# Minibinder substitutions against a Eubacteriales transcriptional regulator

The target is "Transcriptional regulatory protein, C terminal" from Eubacteriales, possibly a single domain of it.

Target sequence: MAILRRVYSPPRQAQLPVFRLGKRVIDLEGSLVRHESAEYPLTAKEHALLLKLYENRNRIVTSDALCQAAWNDDYYGYENTLMVHIRRIREKIEDDPSSPEYLLTVRGLGYKLIVRE

Starting minibinder: QNNDPFSEEDFDFLKDEKSILWFLDDILEMMTGGISGLMYAIIRYLEKNNIKFSEKVYEKFKKVFRYGGVEISEYYEDIMKRLLQ

Backbone model:
Amino acid sequence: MAILRRVYSPPRQAQLPVFRLGKRVIDLEGSLVRHESAEYPLTAKEHALLLKLYENRNRIVTSDALCQAAWNDDYYGYENTLMVHIRRIREKIEDDPSSPEYLLTVRGLGYKLIVRE
Amino acid sequence: QNNDPFSEEDFDFLKDEKSILWFLDDILEMMTGGISGLMYAIIRYLEKNNIKFSEKVYEKFKKVFRYGGVEISEYYEDIMKRLLQ
Repeated sequence: MAILRRVYSPPRQAQLPVFRLGKRVIDLEGSLVRHESAEYPLTAKEHALLLKLYENRNRIVTSDALCQAAWNDDYYGYENTLMVHIRRIREKIEDDPSSPEYLLTVRGLGYKLIVRE
Repeated sequence: QNNDPFSEEDFDFLKDEKSILWFLDDILEMMTGGISGLMYAIIRYLEKNNIKFSEKVYEKFKKVFRYGGVEISEYYEDIMKRLLQ
């Protein structure tokens, strides 16, 4: 009995980007960050925030716009919640989260993801 | 009434004194209002996980409360003193 080998050609997933930050690959299709031989899964909030930042890469995204992307709801103190999740993203994408190279704070406004071509 | 938007998993990056200092600097930088809820959530996390810290961290906690215009409660100040190594 011969088993037909099925070659699966993955469809182009133009909806969810895969991009580089230095030596890291940010795979929003797989919802993970790859660095060397390690993989770091993204939470749903981290994914939503990174997607919003990437869609507006190299431009400021306000804290309100980020909160809307991740939480959809107006609820008290969401800016404080955002700071927690931004730190969690930096732990995964920065060599030194205390001196970020890619995910930058724009004081009083929001954040900017630097993506170099 | 007590709407706490934080879960314990949110703070698992707070592993040591270095990570605590970094995050406190982020808080100082963003100039957010209503920071007492976040600060108390941090203190509760550190207590639950028995994460001790030096005077340097203790002083930075006090700076954040001063910057935020918030008098720290005696309950939370006592917790911080117990975590001071």

All structures and binding effects described here are computed; none are measured.

## Asp12→Phe + Phe23→Ile

How does this variant bind compared with the starting minibinder?

Result: Far more weakly, by prediction, so the start remains the parent sequence. In the parent, loop residue Asp12 forms a salt bridge with target Arg88, and Phe23 in helix 1 rests against target Met83, Val84 and Arg87. The variant removes a charge and shrinks a hydrophobic anchor, but it has no reliable pose, and neither substitution can be singled out.

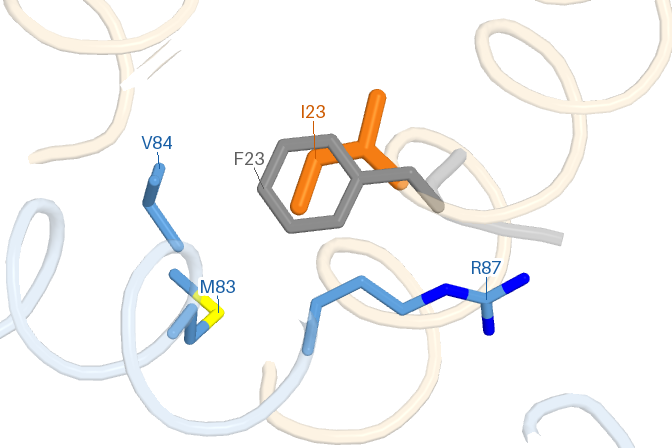
Phe23→Ile beside target Met83, Val84 and Arg87, with the old side chain gray, the new one orange and target residues blue. Only one of the repeated predictions is pictured each time, with dashes for its possible hydrogen bonds; a bond that most other predictions lack is treated as absent in the text.

## Trp22→Ser

Does binding drop with Trp22→Ser?

Result: No, it is predicted to climb sharply, and this becomes the parent sequence. Trp22, in helix 1, touches and hydrogen-bonds to target Ser98. Serine still touches Ser98 but hydrogen-bonds to target Arg87 instead. A small hydroxyl probably fits this polar patch better than a bulky ring.

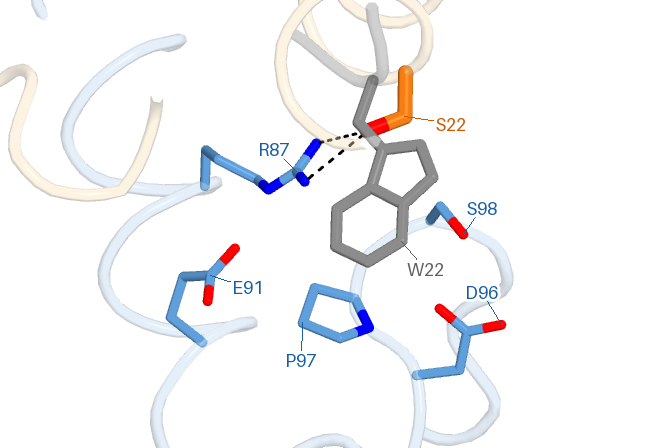
Trp22→Ser with target Arg87, Glu91, Asp96, Pro97 and Ser98.

## Thr32→Trp + Leu38→Ala

Following these substitutions, how does the binder compare with its parent?

Result: Predicted binding is far worse, and both are discarded. The parent's loop residue Thr32 has no steady target contact, while Leu38 in helix 2 leans on target Asn80. Added bulk or lost packing could be responsible, but the variant's pose is too uncertain to tell.

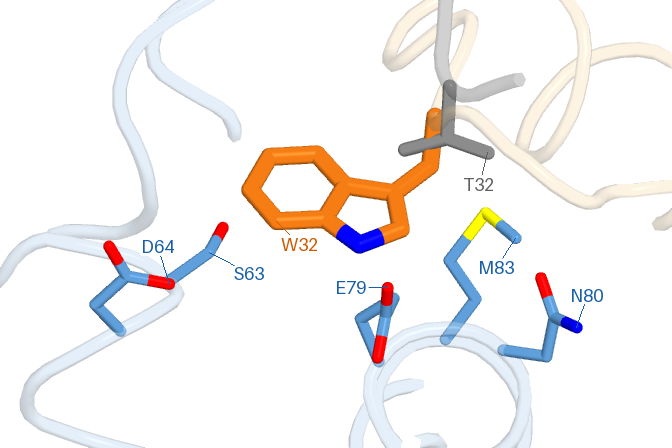
Thr32→Trp with target Ser63, Asp64, Glu79, Asn80 and Met83.

## Asp12→Asn

Is Asp12→Asn worth making?

Result: Not for binding; little change is expected, and Asp12 stays. The loop's salt bridge with target Arg88 becomes a hydrogen bond, so a neutral polar partner appears sufficient here.

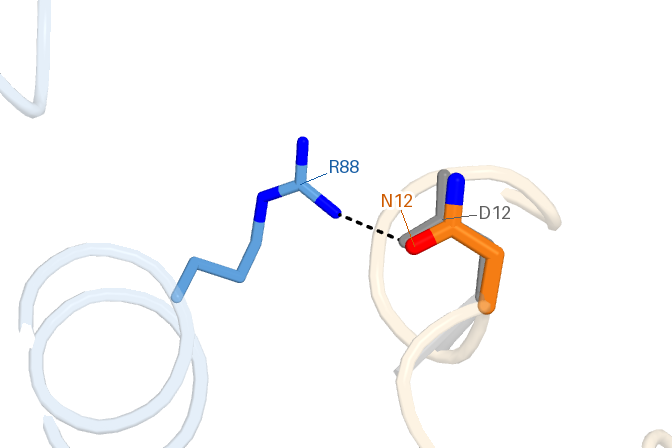
Asp12→Asn beside target Arg88.

## Gly34→Pro

Would Gly34→Pro make the binder worse or better?

Result: Neither, by prediction, so glycine stays. Both residues hydrogen-bond to target Asn80 through the loop backbone, which may explain the tolerance. Binder Thr32 gains a backbone bond to Asn80 without evident benefit.

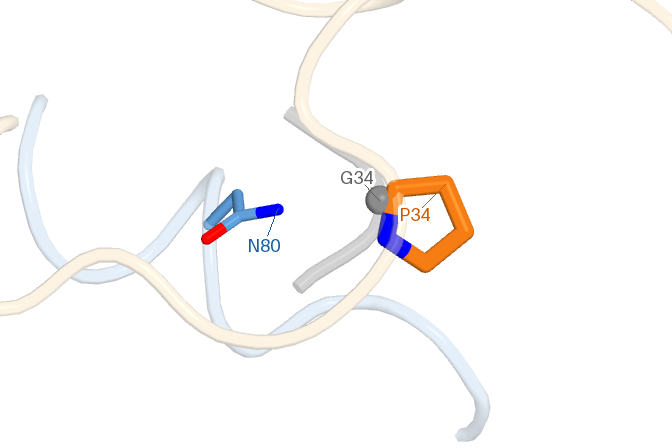
Gly34→Pro beside target Asn80.

## Asp10→Ser + Phe11→Leu

After these two loop substitutions, does binding go down?

Result: No, predicted binding stays level, and the parent is retained. Leu11 covers target Val84 as phenylalanine does, but Ser10 trades aspartate's Val84 contact for a graze of Val84 and Arg88. Binder Phe6 leaves target Thr81 and Val84, perhaps offset by new helix 1 contacts with target Ser98 and Arg90.

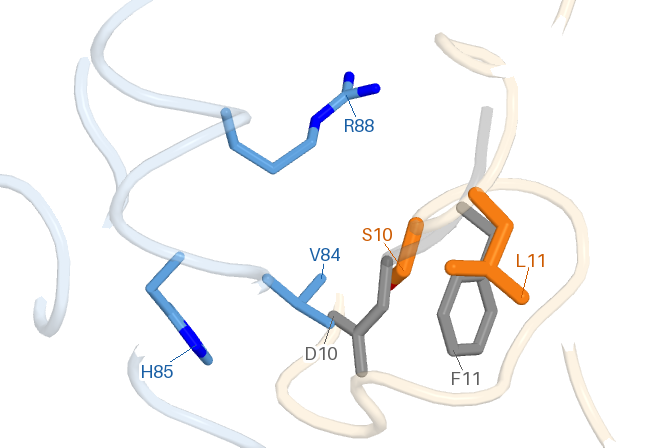
Asp10→Ser + Phe11→Leu with target Val84, His85 and Arg88.

## Leu38→Val

How tightly does the Leu38→Val variant bind relative to its parent?

Result: Less tightly, according to the prediction, so leucine stays. From helix 2, leucine reaches target Asn80, whereas the shorter valine only brushes Asn80 and Val84. Reach seems to matter, which also fits the earlier variant containing Ala38.

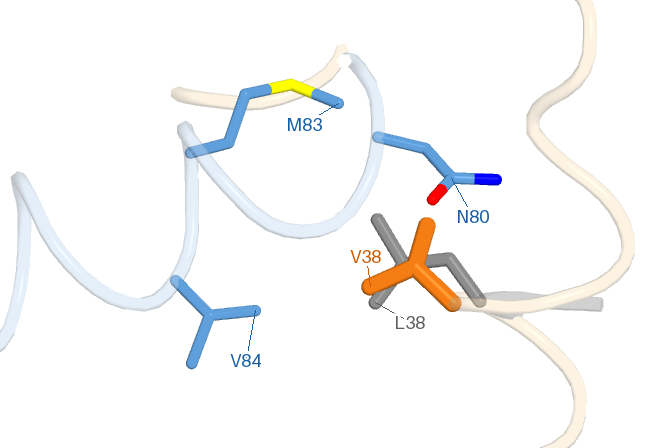
Leu38→Val with target Asn80, Met83 and Val84.

## Pro5→Leu + Asp26→Tyr + Gly33→Leu

Does binding drop with this combination?

Result: Yes, a steep drop is predicted, and none is kept. In helix 1, Tyr26 gives up aspartate's salt bridge with target Arg87 to lie against Met83 and hydrogen-bond to Tyr111. Binder Phe23 and Ile27 lose Met83, so the ring may be displacing them. In the loops, Leu5 keeps proline's contact with target Tyr78, and Leu33 forms a backbone bond to Asn80, which glycine only skims. No single cause is isolated.

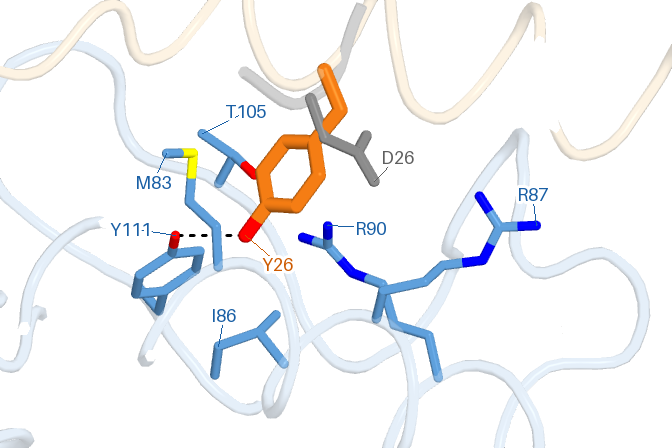
Asp26→Tyr with target Met83, Ile86, Arg87, Arg90, Thr105 and Tyr111.

## Phe6→Tyr + Glu29→Leu

Following these substitutions, how does binding compare with the parent's?

Result: It is predicted to be better, and both enter the parent sequence. Loop residue Tyr6 keeps phenylalanine's contacts with target Thr81 and Val84. In helix 1, Leu29 retains glutamate's contacts with target Thr105 and Arg107 and adds a backbone-to-backbone hydrogen bond with Gly108.

Binder Met30 also reaches Gly108, Ser22 bonds to target Ser98, and Asp26 gains a salt bridge with target Arg90. Helix 1 may be seated more closely, though the credit belongs to the pair.

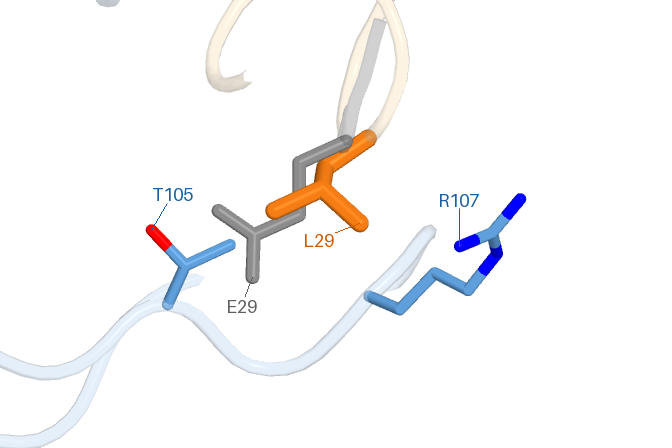
Glu29→Leu beside target Thr105 and Arg107.

## Ile35→Val

Is Ile35→Val worthwhile?

Result: Not for binding, which is expected to be similar; isoleucine stays. This helix 2 residue only grazes target Asn80 and Met83, and valine grazes just Asn80, so there seems little to lose.

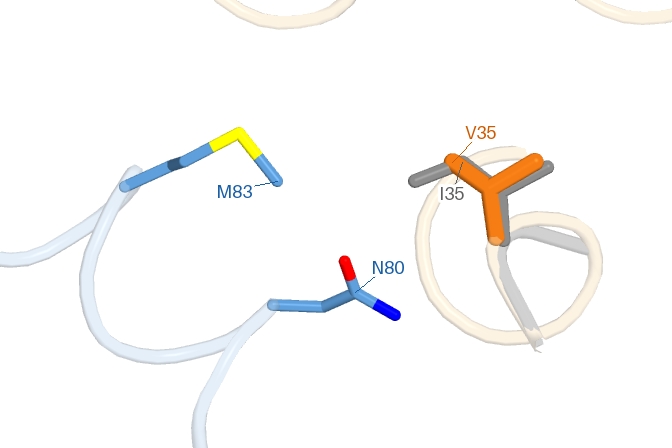
Ile35→Val with target Asn80 and Met83.

## Asn2→Pro

Would Asn2→Pro weaken or strengthen binding?

Result: Neither, by prediction, and the parent stands. Position 2, in the N-terminal loop, has no lasting target contact with either residue. Binder Ile35 settles against target Asn80 with no apparent gain.

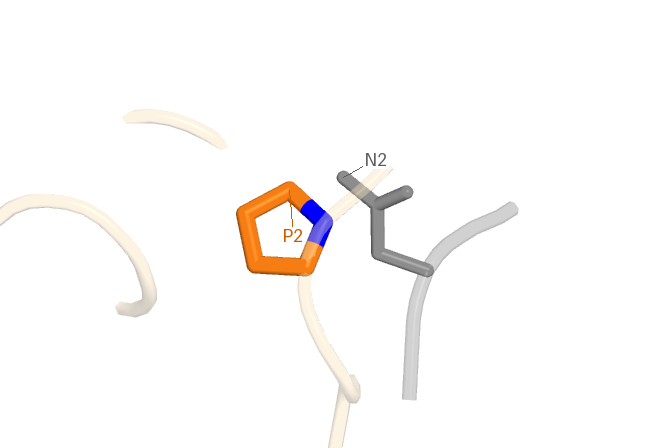
Asn2→Pro, with no target residue near enough to be drawn.

## Glu9→Val + Gly33→Ser

After these loop substitutions, does binding fall?

Result: No, it is modelled as steady, and neither is adopted. Val9 trades glutamate's backbone bond with target Arg88 for contact with Val84 and His85, while binder Asp10 takes over that bond. Ser33 preserves the backbone bond to target Asn80. Target Val84 loses binder Tyr6 and Asp10 but gains Phe13, and binder Asp26 loses its bridge to Arg87. These exchanges appear to balance.

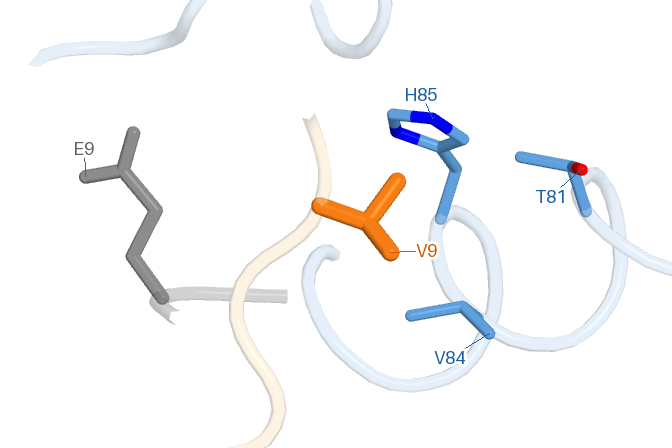
Glu9→Val with target Thr81, Val84 and His85, the old binder overlaid on the new pose.

## Phe23→Trp

How does the Phe23→Trp variant bind compared with its parent?

Result: Far more weakly in the prediction, so phenylalanine stays. Tryptophan meets the same target residues, Met83, Val84 and Arg87, but binder Asp26 loses target Arg90 and Met30 loses Gly108. The larger ring may prop helix 1 away from the surface.

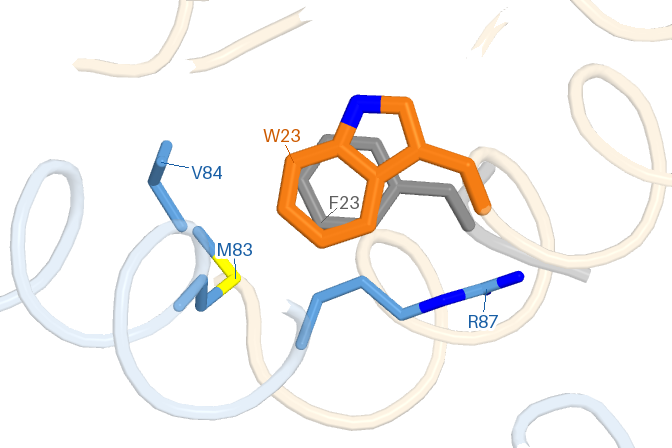
Phe23→Trp against target Met83, Val84 and Arg87.

## Asn2→Pro + Asp26→Glu + Tyr67→Met

Does binding drop with these three substitutions?

Result: No, it is predicted to rise, and all three join the parent sequence. Glu26, in helix 1, loses aspartate's salt bridge with target Arg87 but keeps the one with Arg90. It also lies against target Met83 and Thr105 and hydrogen-bonds to Thr105 and Tyr111. Binder Tyr6 and Thr32 gain hydrogen bonds to target Thr81 and Asn80, respectively, while Met30 loses Gly108.

Position 2 and helix 3's position 67 have no steady target contact before or after, and Pro2 alone changes little. Glutamate's extra reach is a plausible explanation, but it is not tested alone.

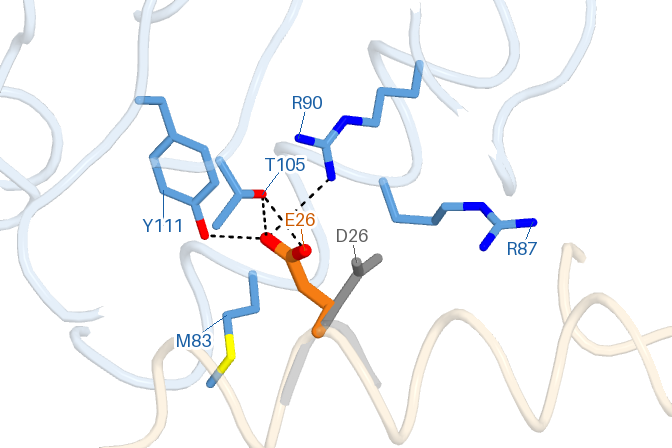
Asp26→Glu with target Met83, Arg87, Arg90, Thr105 and Tyr111.

## Glu9→Tyr + Leu29→Val + Met30→Val

Following this combination, how does the binder compare with its parent?

Result: It is predicted to bind far worse and is set aside. In helix 1, Met30 spans target Met83, Thr105, Arg107, Gly110 and Tyr111; valine reaches only Met83. Val29 keeps target Arg107 but loses Thr105 and the Gly108 bond. Loop residue Tyr9 touches target Thr81, leaving the Arg88 backbone bond to binder Asp10. Short, β-branched valines probably cover this surface poorly, though the three effects cannot be separated.

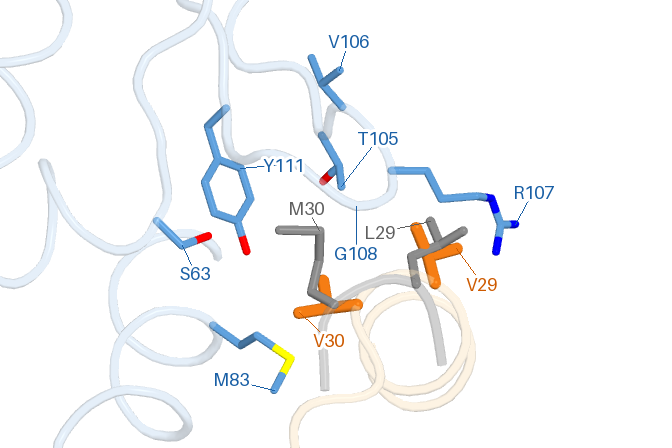
Leu29→Val + Met30→Val with target Ser63, Met83, Thr105, Val106, Arg107, Gly108 and Tyr111.

## Asp10→Pro

Is Asp10→Pro worth making?

Result: Probably not; binding is predicted to fall, and aspartate stays. Proline exchanges contact with target Val84 for a backbone bond to Arg88. Binder Lys15 gains a salt bridge with target Glu91, but Tyr6 loses packing against target Thr81, and Thr32 and Ile35 lose contacts with target Asn80. Since the Ser10 variant tolerates weaker Val84 contact, proline's constraint on the loop is a likelier cause.

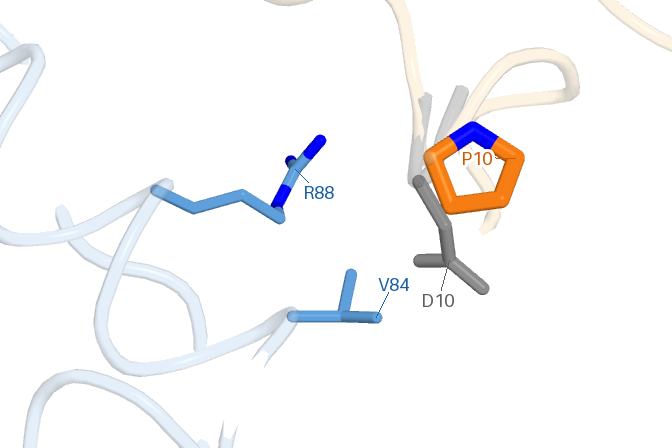
Asp10→Pro with target Val84 and Arg88.

## The resulting design

The best design carries Asn2→Pro + Phe6→Tyr + Trp22→Ser + Asp26→Glu + Glu29→Leu + Tyr67→Met. It is predicted to bind far better than the start, with a confidently modelled interface.

Final sequence: QPNDPYSEEDFDFLKDEKSILSFLDEILLMMTGGISGLMYAIIRYLEKNNIKFSEKVYEKFKKVFRMGGVEISEYYEDIMKRLLQ

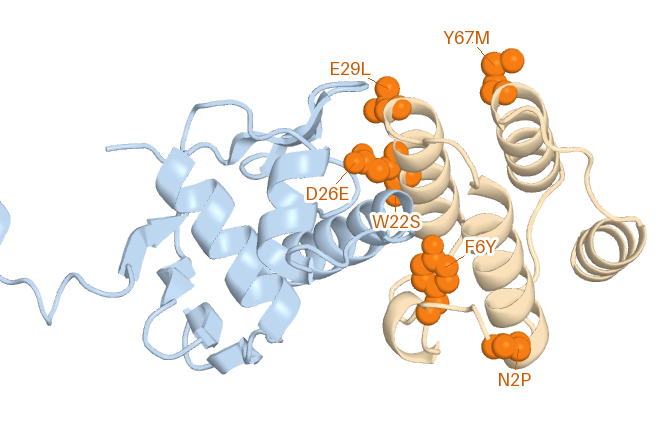
The final complex, with the target pale blue, the binder pale orange and side chains differing from the start as orange spheres.

## What this target wants

The predictions favor a close-fitting helix 1. Binder Phe23, Ile27 and Met30 cover target Met83, and Leu29 and Met30 extend toward target Thr105 and Arg107. Around this hydrophobic core, they favor a small polar residue at binder position 22, facing target Arg87 and Ser98. Glutamate at 26 appears well suited to target Arg90, Thr105 and Tyr111, although Glu26 and Leu29 each arrive with other substitutions.

On one flank, binder Tyr6, Phe11 and Phe13 cover the target helix from Thr81 to Glu91, and aspartate or asparagine at 12 serves target Arg88. On the other, the backbone of binder residues 32–34 and a long side chain at 38 hold target Asn80.

The predictions disfavor tryptophan at binder positions 22 and 23, proline at 10 and valine at 38. Phe12, Ile23, Tyr26, Trp32 and valines at 29 and 30 also call for caution, though they fare poorly only in combinations.